# Side-chain swaps in a nanobody against Immunity protein 63

The nanobody covers a patch of loops, strands and helix on an Immunity protein 63 domain-containing protein from Clostridia. Aromatic rings and aliphatic side chains lie there among acidic and polar groups.

Target: MISFKQNEYNKILNEINKKLSTCGYTIDDLFFHHLHFDIKFTDPFGVYIAIEKQSYIVYYLNIHGVENKETFSTREELIFQIIWDGVVNYTLQTYKNNYRKAALDLLRKIDINYYNRIVSRKSLSL

Starting nanobody: QVQLQESGGGLVQAGGSLRLSCAASGTLSSFSAMGWYRQAPGKEREFVATIGSDGSTYYADSVKGRFTISRDNAKNTVYLQMNSLKPEDTAVYYCAVRVRVEGLPFRSVPYWGQGTQVTVSS

Co-folded model of the target and the binder:
């Protein structure tokens, strides 16, 4: 029997991996297996997706606990944040000094609308 | 750019000890947390231990009491003393540090070393 939370987590994972598959990636490729579901905070370098009531939450951990928390009203907005986070995470490791351009190039290949949203963020651009 | 140099891996018999080192350098010379992850053949990378700049430590349950993490803040170097090693500790051990990047205002991002092989024979 799959709980409501587990069913939602499966939907999130499947939707992200579907978007990434056009470039041959999975979410674990982008996060090096540091993206987790639910609130068992065992990885101090982890990013955790949780569902509380009708909200989607991302917890960002450090050694002392939750470094930051983001709340989303829709699955679509959560997925945008996670894909961008993963793209930056991956390209920082892979492309070193050129990671900013590589992150935008990769995001554009994954989803042109996501790319357009990021480049319109003048105050938060890479 | 950040550069990480791991050392101290090798082959050791069960019950033995190894000490891993990781020196961090580059344009981001101050790190808030440093740590170790490992990846065994056919398994996912897993957390081992981390230490903050304040000396706070955190360990995976599977290594508590056997492994000790420490750091030298002046050298930006983290150490992992591994005692009472078991065959299940066999893995590539990755040094990790946290870095801030402008594109992610809400978190520091882990940055990984190349890894060092630890093999524990029975």
């Amino acid at each position: 029997m799959i709980s409501f939370k587990q069913n939602e987590y499966n939907k999130i994972l499947n939707e992200i991996n579907k978007k990434l598959s056009t470039c041959g990636y999975t979410i674990d490729d982008l996060f090096f297996h540091h993206l987790h579901f639910d609130i068992k905070f065992t990885d101090p370098f982890g990013v955790y997706i949780a569902i509380e009531k009708q909200s989607y939450i991302v917890y960002y951990l450090n050694i002392h606990g939750v470094e930051n928390k983001e709340t989303f009203s829709t699955r679509e907005e959560l997925i945008f944040q996670i894909i961008w986070d993963g793209v930056v995470n991956y390209t920082l490791q892979t492309y070193k000094n050129n990671y900013r351009k590589a992150a935008l190039d990769l995001l554009r290949k994954i989803d042109i609308n996501y790319y357009n949203r990021i480049v319109s963020r003048k105050s938060l651009s890479l | 750019q950040v550069q990480l140099q791991e050392s101290g891996g090798g082959l050791v018999q069960a019950g033995g000890s190894l000490r891993l080192s990781c020196a961090a350098s580059g344009t981001l010379s101050s790190f808030s947390a440093m740590g170790w992850y490992r990846q065994a053949p056919g398994k996912e990378r897993e957390f081992v231990a981390t230490i903050g700049s304040d000396g706070s430590t955190y360990y995976a349950d599977s290594v508590k009491g056997r492994f000790t993490i420490s750091r030298d803040n002046a050298k930006n170097t983290v150490y992992l003393q591994m005692n009472s090693l078991k065959p299940e500790d066999t893995a590539v051990y990755y040094c990790a540090v946290r870095v801030r990047v402008e594109g992610l205002p809400f978190r520091s991002v882990p940055y990984w070393g190349q890894g060092t092989q630890v093999t524990v024979s029975s």

All structures and binding outcomes here are computed predictions, not assay results. Numbering is sequential along each chain, with no antibody scheme. Swaps are always in the binder, and each variant is built on the current lead, initially the starting nanobody.

## Variant 1

The swaps are V to A at position 101 and R to M at 107, both in CDR3. V101 rests on target L92 and Y99. R107 lies against target V47 and Y60, salt-bridges D85 and hydrogen-bonds N89.

Predicted affinity falls sharply relative to the current lead. No reliable placement emerges. Less hydrophobic bulk, the missing charge, or both may be responsible.

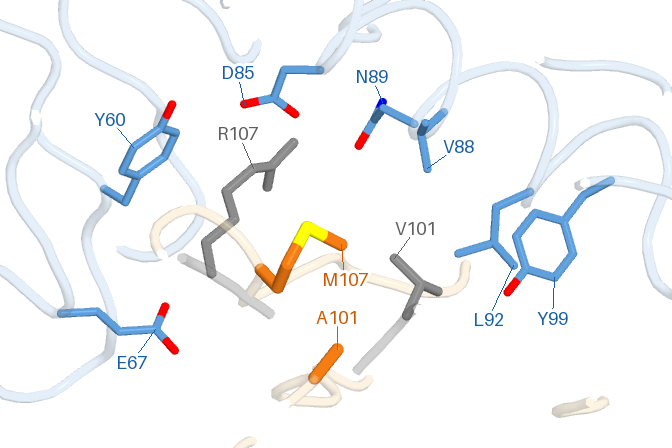
V101A and R107M overlaid on the earlier pose near target D85, N89, L92 and Y99, with old side chains gray, new ones orange and target residues blue. These views use one predicted model apiece and draw its polar contacts as dashes; the text follows the consensus of the predictions, so the two can differ.

## Variant 2

G goes to N at position 52 (CDR2) and V to F at 97 (CDR3). The old residues only graze target I63 and F45, respectively.

The prediction is parity, and the lead stays. N52 brushes target H64, while F97 finds no lasting partner. Neither larger side chain appears to add useful contact.

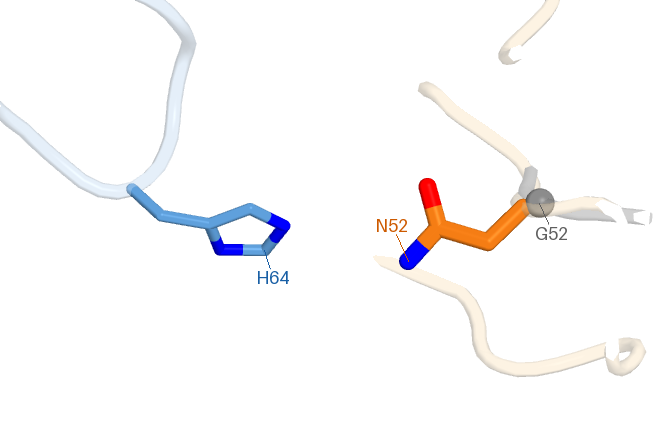
G52N near target H64, with the old binder overlaid on the new pose.

## Variant 3

The swaps are S to E at position 32 (CDR1) and L to R at 104 (CDR3). S32 has no stable contact, and L104 leans on target D85 and V88.

Predicted binding far surpasses the current lead's, so both swaps carry forward. The binder repositions: E32 grazes target F45, and R104 lies along target V88 and L92. Binder R45, F47 and T50 gain contacts with target H33, D43 and F45, respectively, while binder Y37 leaves F45. The new seating may explain the gain, but neither swap can be credited alone.

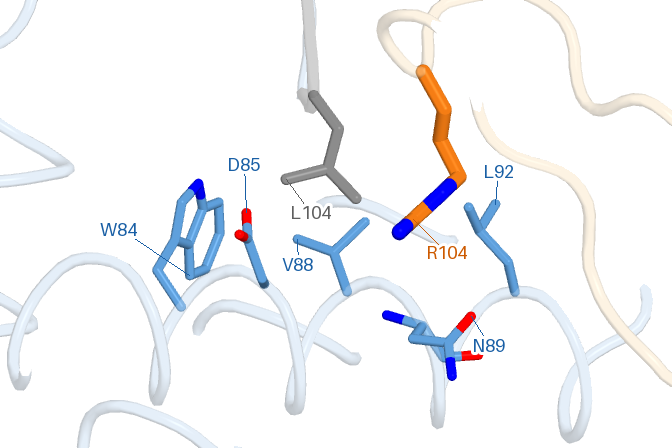
L104R beside target D85, V88 and L92.

## Variant 4

Three CDR3 residues change: R to F at position 98, S to T at 108 and P to A at 110. R98 hydrogen-bonds target H34 and lies against F45. S108 skims target F45 and N89. P110 sits on target F32, and its backbone hydrogen-bonds Q93.

Modelled affinity decreases greatly. F98 keeps target F45 but loses the H34 bond, T108 meets target N89, and A110 retains only glancing contacts. Giving up two anchors probably outweighs what threonine adds.

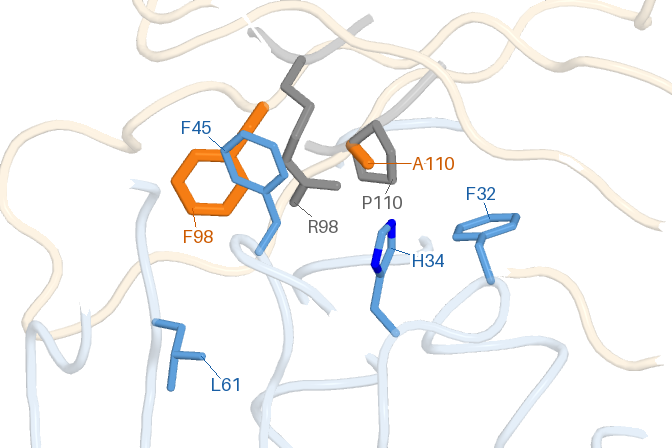
P110A and R98F near target F32, H34 and F45.

## Variant 5

R goes to N at position 100 and F to K at 106, both in CDR3. R100 has no persistent contact, and F106 rests against target E67.

The prediction is a large affinity loss. N100 stays unengaged, and K106 forms no salt bridge, merely brushing target E67 and N68. The binder moves, losing its R98 hydrogen bond and bringing its E32 near target E67, where like charges may repel.

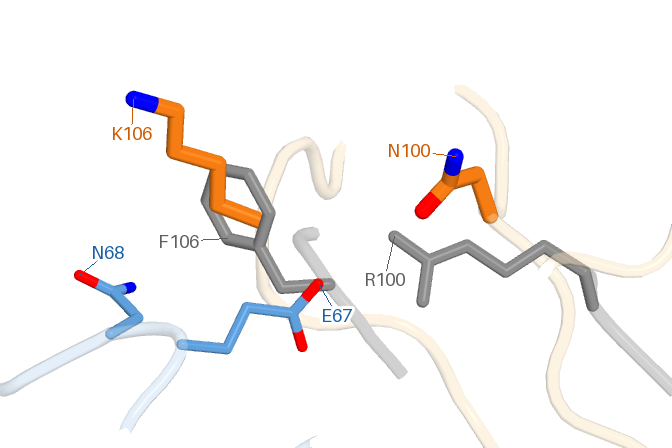
F106K and R100N with target E67 and N68.

## Variant 6

The swaps are A to G at position 33 (CDR1) and F to G at 106. A33 contacts target F45, and F106 contacts target E67.

Computed binding trails the current lead's by a wide margin. Both glycines make only faint contact, and binder E32 again approaches target E67. Removing the side chains likely costs packing and loosens the loops.

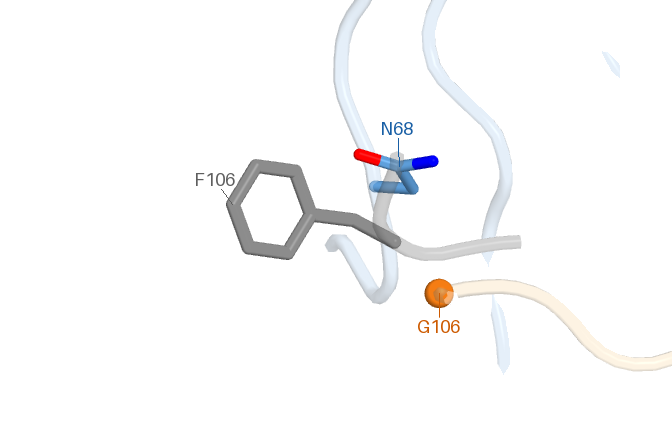
F106G near target N68, with the old binder overlaid on the new pose.

## Variant 7

R goes to F at position 98 and S to T at 108. R98 engages target H34 and F45, while S108 skims target F45 and N89.

Predicted affinity decreases. F98 lies against target H34 and F45 without the hydrogen bond, and T108 reaches F45. The drop is milder than in variant 4, which differs only by P110A, so the proline appears valuable in this background.

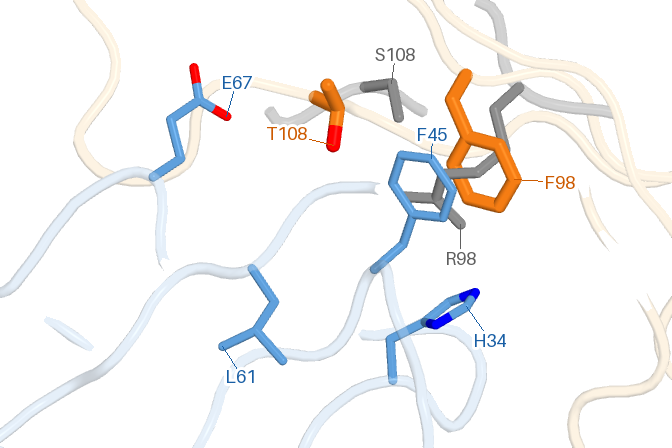
R98F and S108T near target H34, F45 and E67.

## Variant 8

The swaps are S to I at position 56 (CDR2) and R to F at 98. S56 grazes target I63 and H64, and R98 holds target H34 and F45.

The model gives an affinity loss. I56 remains as peripheral as serine, and F98 again packs without bonding. R98F is common to three weaker predictions, suggesting that a ring cannot replace arginine's polar tip, though it is never tested alone.

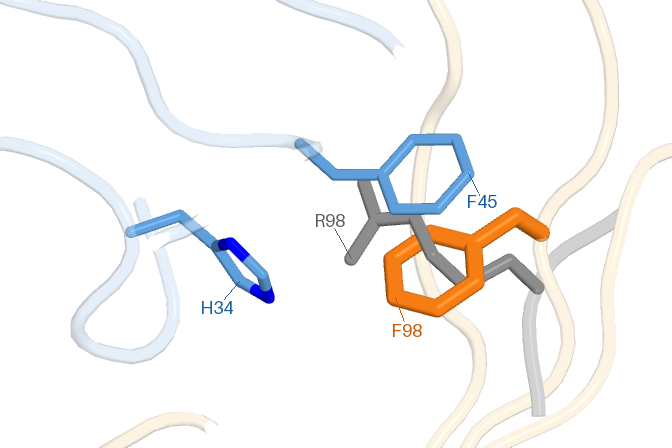
R98F beside target H34 and F45.

## Variant 9

D goes to E at position 54 and S to G at 56 in CDR2, with G to N at 103 in CDR3. D54 brushes target H64, S56 brushes target I63 and H64, and G103 has no regular partner.

Expected binding surpasses the current lead's, and all three swaps carry forward. E54 and G56 make no lasting contact, but N103 hydrogen-bonds target Y99 and binder R107 gains a salt bridge to target E67. These polar links plausibly explain the gain, although the swaps' contributions cannot be separated.

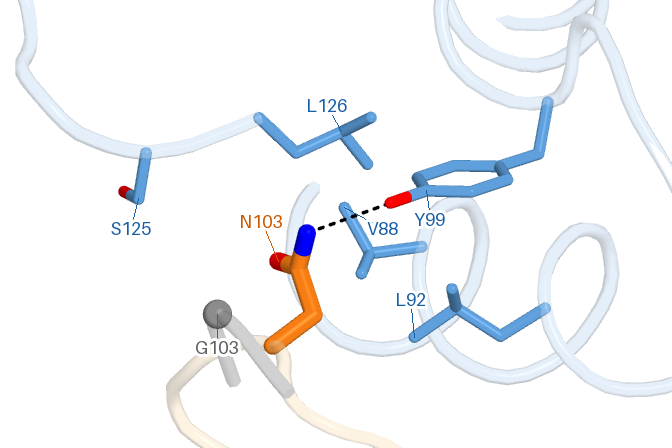
G103N near target V88, L92 and Y99.

## Variant 10

The CDR3 swaps are P to S at position 105 and Y to L at 111. P105 grazes target D85. Y111 rests on target Q93 and hydrogen-bonds its backbone.

Predicted affinity drops steeply. L111 still touches target Q93 but loses the bond, and S105 skims target Q81. The binder reseats, and its R98 leaves target H34 for E67. The lost hydrogen bonds or a more flexible loop could account for the drop.

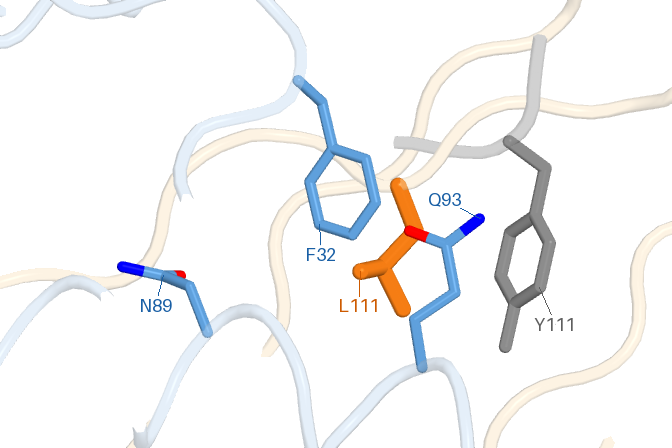
Y111L near target F32, N89 and Q93.

## Variant 11

Y goes to W at position 58 (CDR2) and V to F at 109 (CDR3). Y58 lies against target I63, and V109 against target Q93.

A large affinity loss is predicted, with no dependable docking arrangement. Either larger side chain may crowd the interface, but there are no contacts to confirm this.

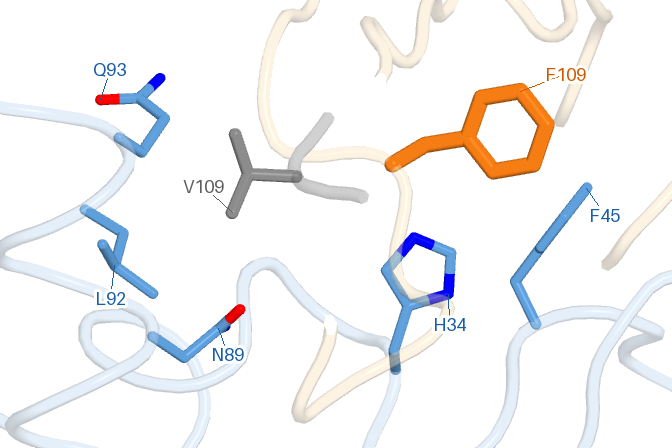
V109F overlaid on the earlier pose near target N89, L92 and Q93.

## Variant 12

The swaps are R to D at position 98 and S to R at 108. R98 bridges target H34 and F45, while S108 just reaches target N89.

Modelled binding falls far behind the current lead's, and the placement is uncertain. Aspartate reverses the charge and shortens the reach at 98, consistent with a need for arginine there. The added bulk at 108 may also interfere.

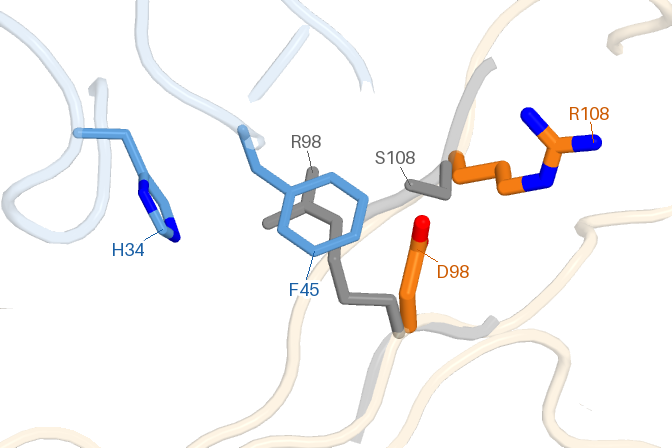
R98D and S108R overlaid on the earlier pose near target H34 and F45.

## Variant 13

E goes to R at position 32, R to Y at 104 and S to Q at 108. E32 now rests on target F45, while R104 and S108 graze target V88 and N89, respectively.

Computed affinity decreases sharply. The model settles on no trustworthy pose, so contacts cannot explain the result.

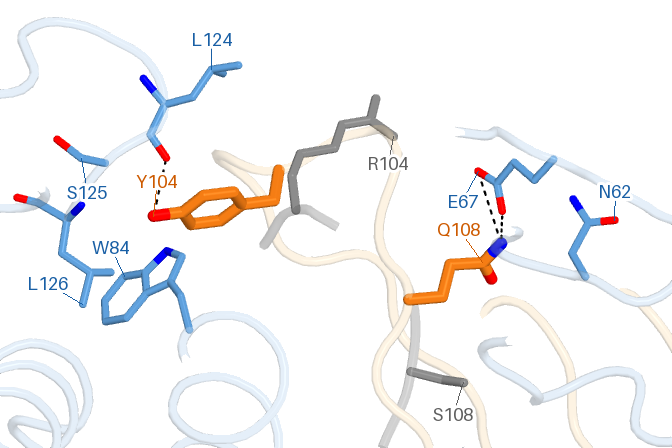
R104Y and S108Q with target N62, E67 and W84.

## Variant 14

The swaps are T to Y at position 50 (CDR2), N to L at 103 and F to L at 106. T50 touches target F45 and I63, N103 hydrogen-bonds target Y99, and F106 covers target D85 and N89.

The prediction is a large loss. In a shifted pose, Y50 adds target N62, and L103 nestles among target W84, V88, Y99, R100 and L126, its backbone bonding Y99. However, L106 disengages and binder R98 loses target H34. The new packing seems to come at the expense of established anchors.

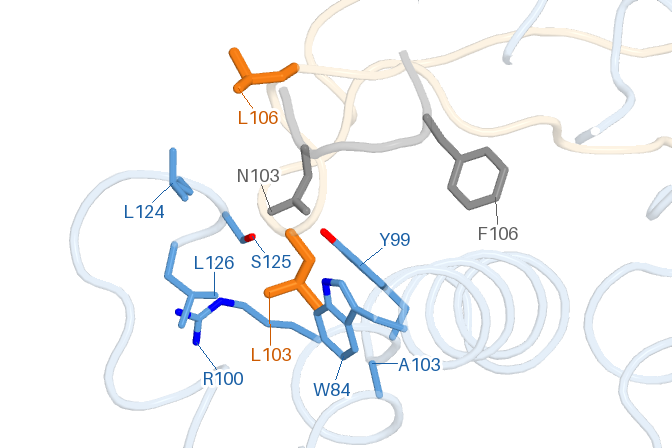
N103L and F106L near target W84, Y99 and L126, with the old binder overlaid on the new pose.

## Variant 15

Y goes to I at position 58, N to P at 103 and Y to G at 111. The old residues engage target I63, Y99 and Q93, respectively.

Predicted binding trails far behind the current lead's. I58 keeps target I63, but P103 loses the Y99 bond and G111 holds Q93 only through its backbone. The binder shifts, and its R98, V109 and P110 lose contacts, suggesting that CDR3's grip loosens broadly.

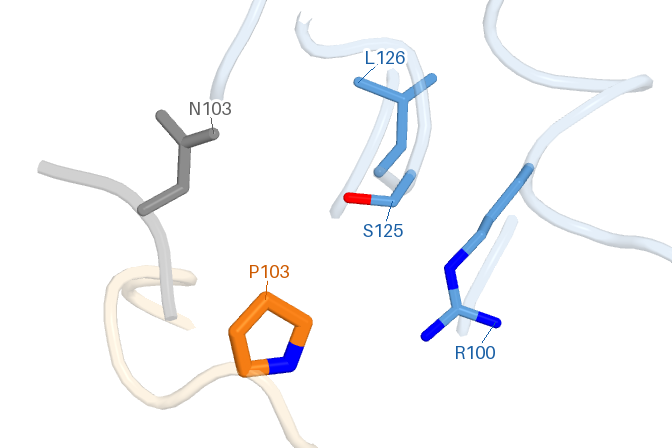
N103P near target R100, S125 and L126, with the old binder overlaid on the new pose.

## What the predictions favor

Variant 9 is best overall, carrying S32E, D54E, S56G, G103N and L104R. Its modelled interface is confident, and its predicted binding is far stronger than the starting nanobody's.

Final nanobody: QVQLQESGGGLVQAGGSLRLSCAASGTLSSFEAMGWYRQAPGKEREFVATIGSEGGTYYADSVKGRFTISRDNAKNTVYLQMNSLKPEDTAVYYCAVRVRVENRPFRSVPYWGQGTQVTVSS

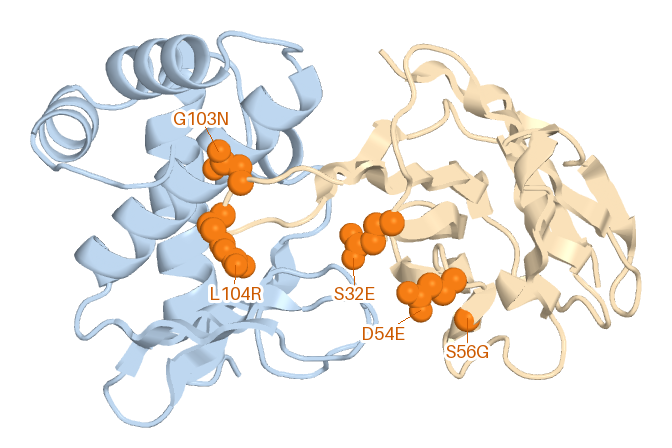
The final complex, with the target pale blue, the binder pale orange and side chains that differ from the start as orange spheres.

The predictions favor close packing around target F45 and I63, supplied by binder E32, A33, T50 and Y58. Framework residues matter too: binder Y37 hydrogen-bonds target D43, R45 meets H33, F47 meets P44, and W112 covers F32 and H34.

In CDR3, they favor arginine at 98 for target H34 and F45, arginine at 107 for E67, and a small hydrogen-bonding amide at 103 for Y99. Phenylalanine at 106 suits the helix at target D85 and N89. Compact V109, rigid P110 and hydroxyl-bearing Y111 gather around target Q93.

The predictions discourage replacing R98 or F106, trimming P110 or Y111, and adding bulk that displaces existing anchors. Because every variant combines swaps, these single-position preferences remain inferences.